Side chains at the interface of a nanobody and an ABM domain-containing protein

A phenylalanine in a loop was the only aromatic residue at the site on this target, an ABM domain-containing protein. The rest of the site comprised a helix face rich in small side chains, a short stretch of strand and the N-terminal loop. The binder was a nanobody. Every structure and binding outcome here came from computation rather than experiment.

Target sequence: MTNIANTPKPPYYAVVFSSTRSDVDEGYSEVATQMVALAAQQPGFLGIESARENIGITVSYWSDINAIKQWKANSEHMLAQQHGRTKWYSDFKVRIAKVERDYGTL

Starting nanobody: EVQLVESGGGLVQPGGSLTLSCAASGFTSGIYLMAWYRQAPGKKRELVAGILNNGDTSYMDSVKGRFTISRDNAKNSVYLQMNSLRAEDTAVYYCAALRNGANGKLYWGQGTLVTVSS

Predicted starting complex, target first:
Amino acid sequence: MTNIANTPKPPYYAVVFSSTRSDVDEGYSEVATQMVALAAQQPGFLGIESARENIGITVSYWSDINAIKQWKANSEHMLAQQHGRTKWYSDFKVRIAKVERDYGTL
Amino acid sequence: EVQLVESGGGLVQPGGSLTLSCAASGFTSGIYLMAWYRQAPGKKRELVAGILNNGDTSYMDSVKGRFTISRDNAKNSVYLQMNSLRAEDTAVYYCAALRNGANGKLYWGQGTLVTVSS
């Protein structure tokens, strides 16, 4: 079944990570798996979705700004240990947004 | 109701092996992440190994080459084969799961004690 997160009623926050990959793939799936596990154990985590073709987009959902600050610190530390920011991505951008409304089948 | 039931813990000598198992029930939409965490006395709970529904795995550095995580999606079960055990592997090991469509809840088992002692 699908990767669409079943978030609670708004408001909540979204962290949108958009990226393009470099030619280097070594170690990526392992660190990506670790990042899912790290995010999921943090207080305030509400869900995660990702998809990749030429551009990759991962959206994580959070209950509050403090949870995002903790996630940012942890994820940046993990990427720095692996030099992953420059190793795996040719470009990326992170956007932090407040979700005021949602609708859908979920 | 969601349940995670661990088994396979016990006392083992250094250099020995154990296989931990965890059976998950109550996940009607399936499970995205299954993982093993551990907590030694006086320490924070730490991720030991994780496995996604697509088969991607991750291991903490100190267990790489010694531990293997695997899952059986049909049985909603995850396994941790622990080889070449060391005293520092002594801990309570917890199974954890994040369901498909991740709803902000990581589910935990009760834990199984692994003691590595001569």

Residues were numbered sequentially along each chain, not by an antibody scheme. In the starting model, the binder's CDR2 lay along the target helix from Ser29 to Val36, CDR1 met the target's Val36 and Ala37, and CDR3 reached its Ala40, Gln41 and the loop phenylalanine, Phe45. Each mutant carried one substitution in the binder and was compared with the running best, initially the starting nanobody.

The first mutant, Gly50 to Gln in CDR2, was predicted to be a far worse binder than the running best. Glycine had only grazed the target's Thr33, and with glutamine the binder could not be placed reliably. Glycine has no side chain, so adding one so near the helix probably caused crowding.

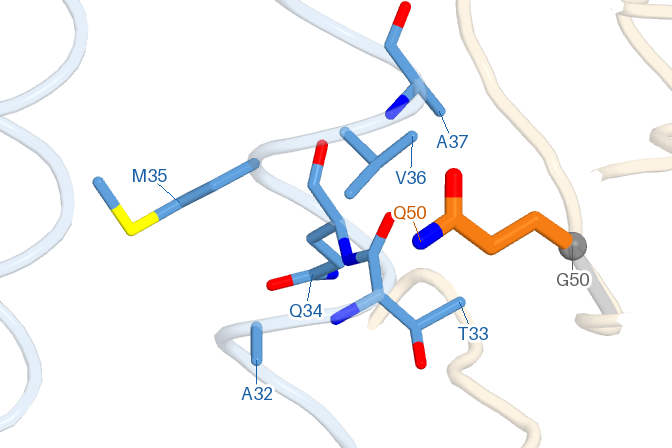
Gly50 to Gln, laid onto the earlier pose, with the old residue gray, the new one orange and target residues including Thr33, Gln34 and Ala37 blue. Each close-up shows one of several predicted models, with close polar atoms joined by dashes; only those that persist from model to model count as bonds in the text.

Introducing Gly50 to Lys was predicted to lower binding sharply. The light contact with the target's Thr33 gave way to an uncertain binding mode. Lysine is charged and glutamine neutral, so their shared outcome suggested that size mattered more than charge.

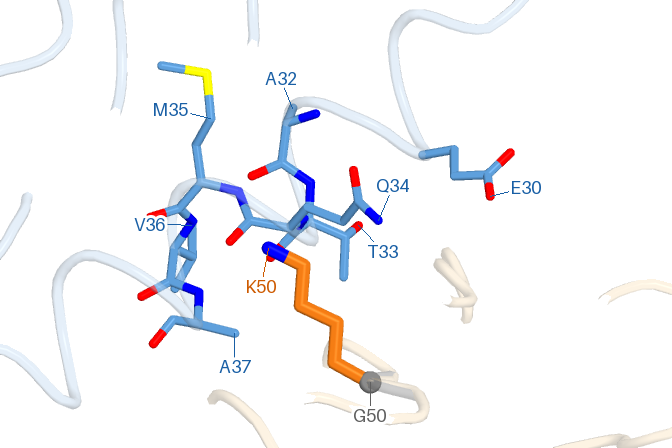
Gly50 to Lys, laid onto the earlier pose, beside target Glu30, Thr33, Gln34 and Ala37.

Incorporating Leu106 to Lys in CDR3 greatly reduced the computed affinity. Leucine had rested against the target's Ala40 and Gln41, whereas the mutant yielded no dependable complex. A branched hydrocarbon suits an alanine methyl group, and a flexible, charged chain probably covered it poorly.

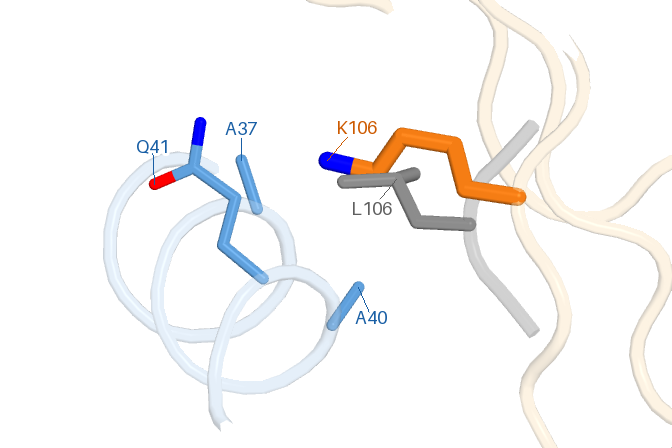
Leu106 to Lys, with target Ala37, Ala40 and Gln41.

The binder bearing Asn100 to Phe in CDR3 underperformed the running best in the predictions. Asparagine had merely brushed the target's Met1, and the mutant's placement was uncertain. So slight an original contact did not explain the loss.

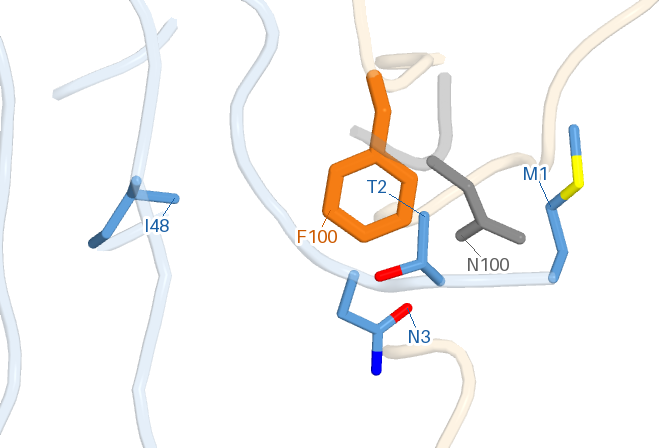
Asn100 to Phe, with target Met1, Thr2, Asn3 and Ile48.

Leu98 to Arg, also in CDR3, was computed to be strongly affinity-reducing. Leucine had nestled against the target's Ala40 and Phe45, and no convincing arrangement emerged with arginine. Burying a guanidinium group against this nonpolar patch would be expected to cost hydration without supplying a charged partner.

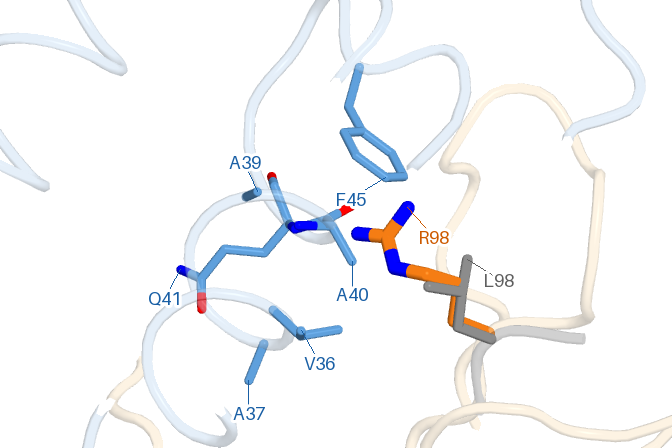
Leu98 to Arg, laid onto the earlier pose, near target Val36, Ala40 and Phe45.

The Leu33 to Glu mutant, in CDR1, was modelled as a much poorer binder than the running best. Leucine had covered the target's Ala37, while glutamate left the docking unresolved. The likely reason was that a carboxylate gains little from facing a methyl group in return for the water it sheds.

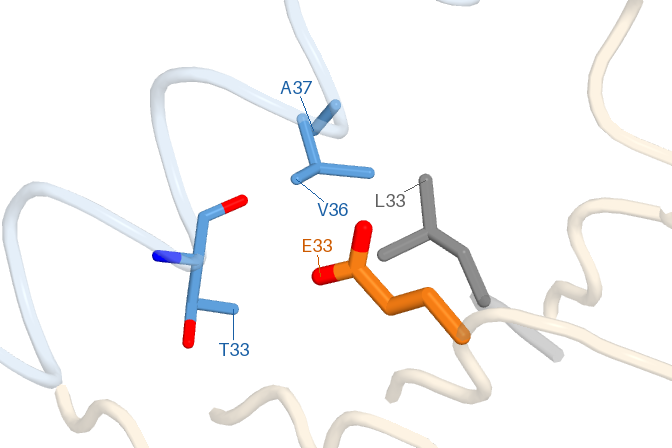
Leu33 to Glu, with target Thr33, Val36 and Ala37.

Introducing Asn103 to Ser in CDR3 was predicted to leave binding essentially intact. Both side chains only skimmed the target's Asn6 and Leu46, so one small polar residue apparently served as well as the other. The substitution was not kept.

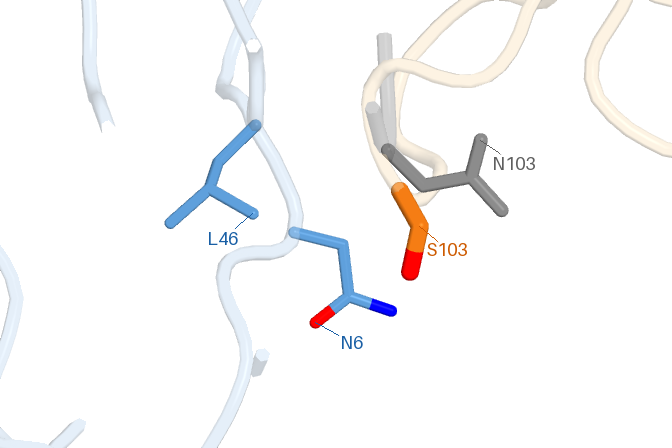
Asn103 to Ser, with target Asn6 and Leu46.

Incorporating Leu98 to His reduced the predicted affinity. Leucine's fit against the target's Ala40 and Phe45 was replaced by a complex too uncertain to interpret. Histidine is polar but mostly uncharged, which may be why it cost less than arginine. Both results pointed to a preference for a nonpolar side chain here.

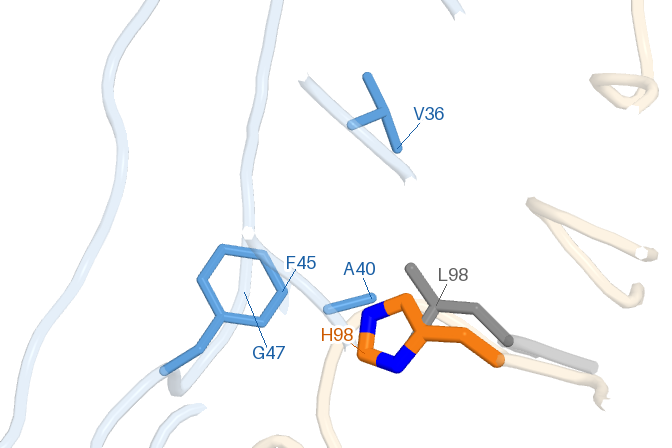
Leu98 to His, with target Val36, Ala40, Phe45 and Gly47.

The binder bearing Gly101 to Asn in CDR3 was predicted to perform about like the running best. Glycine had formed a backbone-to-backbone hydrogen bond with the target's Asn6, whereas asparagine made only glancing contact with that residue. The bond was apparently dispensable at this position, but the substitution offered no gain and was left behind.

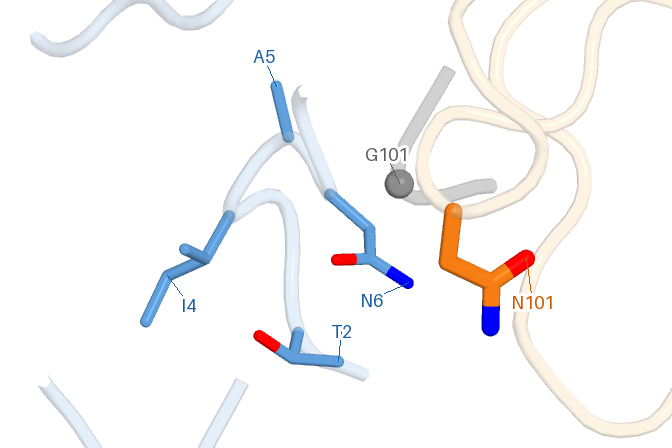
Gly101 to Asn, with target Thr2, Ile4, Ala5 and Asn6.

Asp56 to Asn in CDR2 was computed to be affinity-enhancing. Both residues lay against the target's Ser29, so the contacts alone did not account for the gain. The amide preserved the shape while removing a negative charge, which may have eased repulsion from the target's nearby Glu30 or lowered the cost of shedding water. This mutant became the running best.

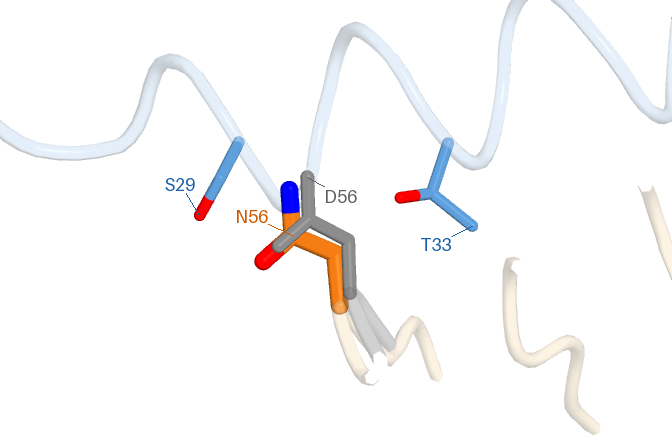
Asp56 to Asn, with target Ser29 and Thr33.

Built on the Asn56 design, the Gly50 to Arg mutant was predicted to be a far weaker binder than the running best. Glycine had again sat just within reach of the target's Thr33, and arginine gave no trustworthy placement. Like glutamine and lysine, it was long and polar, and probably too large for the space beside the helix.

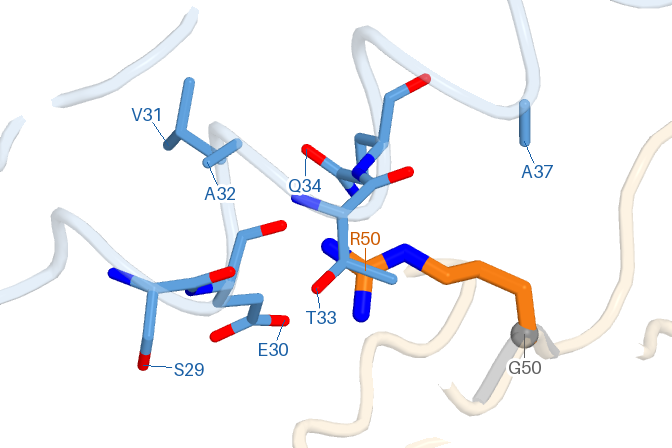
Gly50 to Arg, laid onto the earlier pose, beside target Glu30, Thr33, Gln34 and Ala37.

Introducing Asn100 to Arg lowered the predicted binding. In the running best, asparagine had lightly touched the target's Met1, Thr2 and Asn3. Arginine hydrogen-bonded to the Thr2 backbone and to Asn3, against which it also leaned, and the binder's Tyr32 gained contact with the target's Ile48. These additions did not explain the decline, and they showed that a richer set of contacts need not mean a better design.

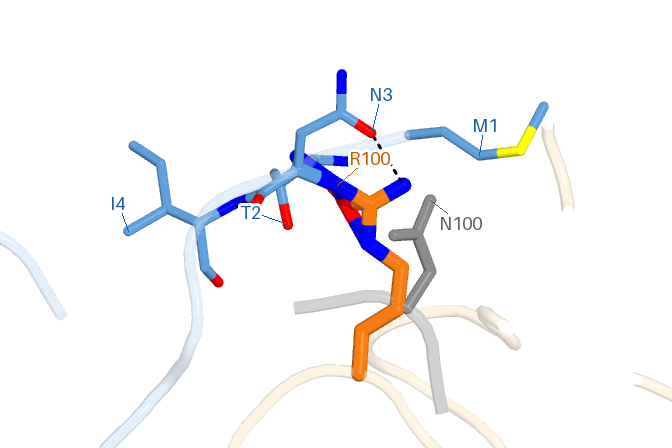
Asn100 to Arg, with target Met1, Thr2, Asn3 and Ile4.

Incorporating Ser58 to Phe in CDR2 boosted the computed affinity. Serine had contacted the target's Glu30, Thr33 and Gln34, with a hydrogen bond to Gln34. Phenylalanine gave up that bond and lay against Thr33 and Gln34. Even polar residues expose methyl and methylene groups, and covering these with a broad ring plausibly outweighed the lost bond. Phe58 joined Asn56 in the running best.

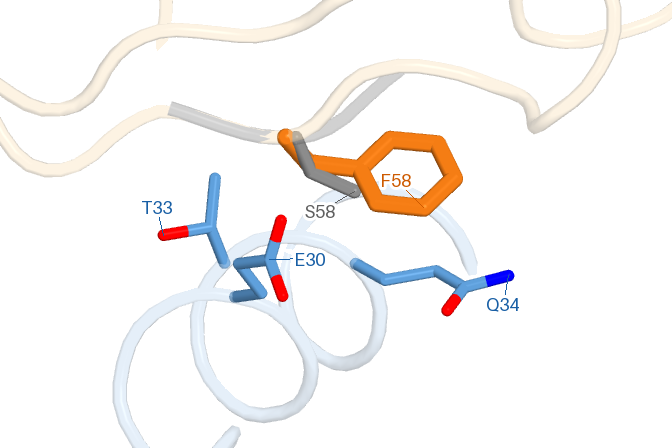
Ser58 to Phe, with target Glu30, Thr33 and Gln34.

The binder bearing Leu52 to Gln in CDR2 fell far short of the running best in predicted binding. Leucine had pressed against the target's Thr33, and glutamine kept that contact while adding a hydrogen bond. Elsewhere, the binder's Asn100 lost a hydrogen bond that it had by then formed to the backbone of the target's Asn3. The new bond apparently could not repay that loss together with the loss of leucine's nonpolar surface.

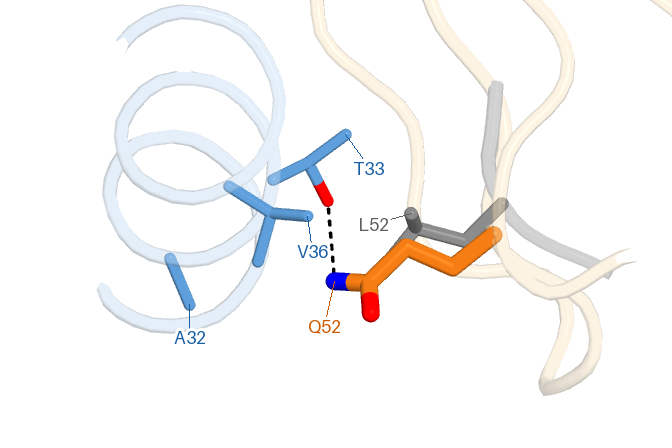
Leu52 to Gln, with target Ala32, Thr33 and Val36.

Gly30 to Asn in CDR1 was predicted to be affinity-reducing. Glycine had made no lasting contact with the target. Asparagine just reached the target's Met1, while the binder's Tyr32 lost contact with the target's Thr2. Glycine allows backbone angles that other residues find costly, so replacing it may have shifted the loop.

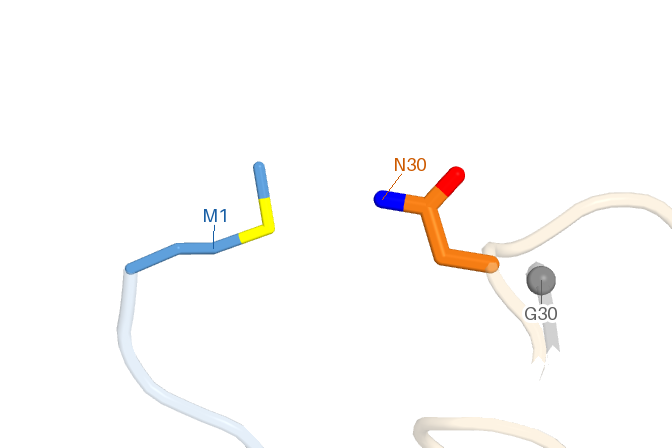
Gly30 to Asn, with target Met1.

The Thr57 to Asn mutant, in CDR2, was modelled as a better binder than the running best. Threonine had faint contacts with the target's Ser29, Glu30 and Thr33, and asparagine retained those with Glu30 and Thr33. The neighbouring Phe58 gained contact with the target's Ala37, although the binder's Tyr37 lost its hydrogen bond to that alanine's backbone. The benefit may therefore have been indirect, with the ring settling better once the branched threonine was gone. Asn57 was carried forward.

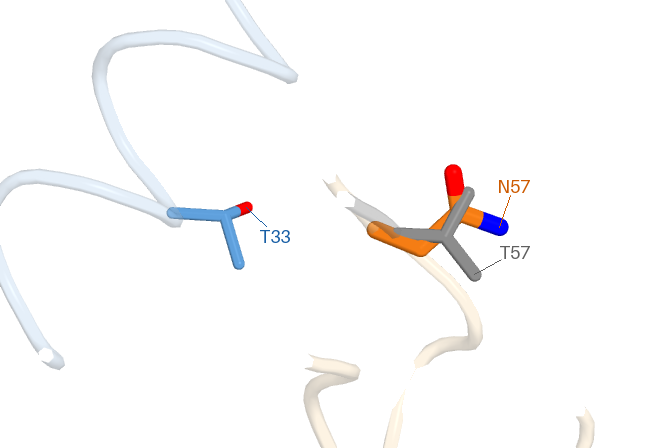
Thr57 to Asn, with target Thr33.

Introducing Tyr32 to Leu in CDR1 was predicted to lower binding. Tyrosine had spanned the target's Met1, Thr2 and Val36, whereas leucine scarcely reached Val36 and Ile48. The binder's Leu47 also parted from the target's Ala37, and the binder's Asn100 lost both its contact with the target's Thr2 and its bond to the Asn3 backbone. Leucine was probably too short to bridge the helix and the N-terminal loop.

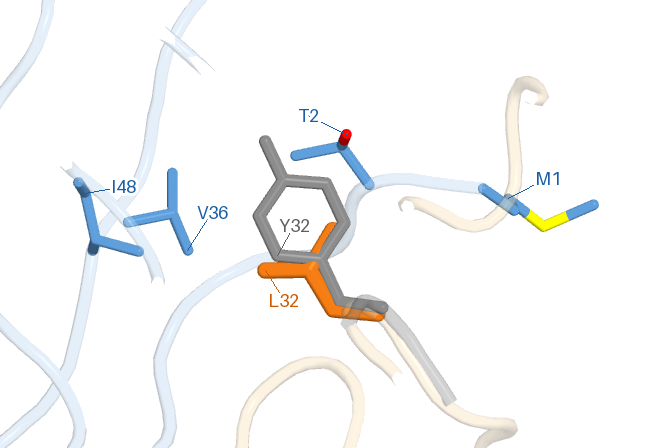
Tyr32 to Leu, with target Met1, Thr2, Val36 and Ile48.

The best design overall combined three adjacent CDR2 substitutions: Asp56 to Asn, Thr57 to Asn and Ser58 to Phe. It was predicted to bind far better than the starting nanobody, and its interface was modelled with confidence.

Final nanobody: EVQLVESGGGLVQPGGSLTLSCAASGFTSGIYLMAWYRQAPGKKRELVAGILNNGNNFYMDSVKGRFTISRDNAKNSVYLQMNSLRAEDTAVYYCAALRNGANGKLYWGQGTLVTVSS

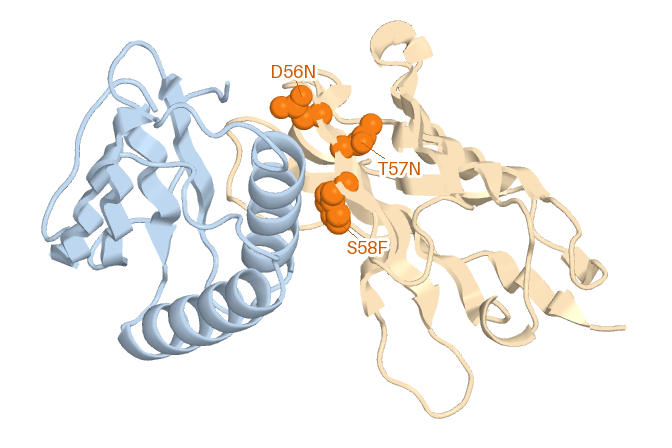
The whole final complex, with the target pale blue, the binder pale orange and the side chains that differ from the start as orange spheres.

The predictions favored a binder that covered the target helix and Phe45 with nonpolar side chains. Leucines carried much of this interface: Leu33 against the target's Val36 and Ala37, Leu52 against its Thr33, Leu98 against its Ala40 and Phe45, and Leu106 against its Ala40 and Gln41. Aromatic rings suited the broader stretches, with the binder's Phe58 lying along the helix from Glu30 to Ala37 and its Tyr32 linking the helix to the N-terminal loop. Neutral asparagine was preferred at binder positions 56 and 57, and at 100, where it bonded to the backbone of the target's Asn3. The binder's Tyr37, Leu47 and Ala102 also contacted the target but were never varied.

The predictions disfavored polar or charged replacements for the four leucines tested, even when a hydrogen bond was gained. They also argued against long side chains at binder position 50, bulky ones at 100, aspartate at 56 and leucine in place of Tyr32. At binder positions 30 and 50, they favored glycine over every alternative tried.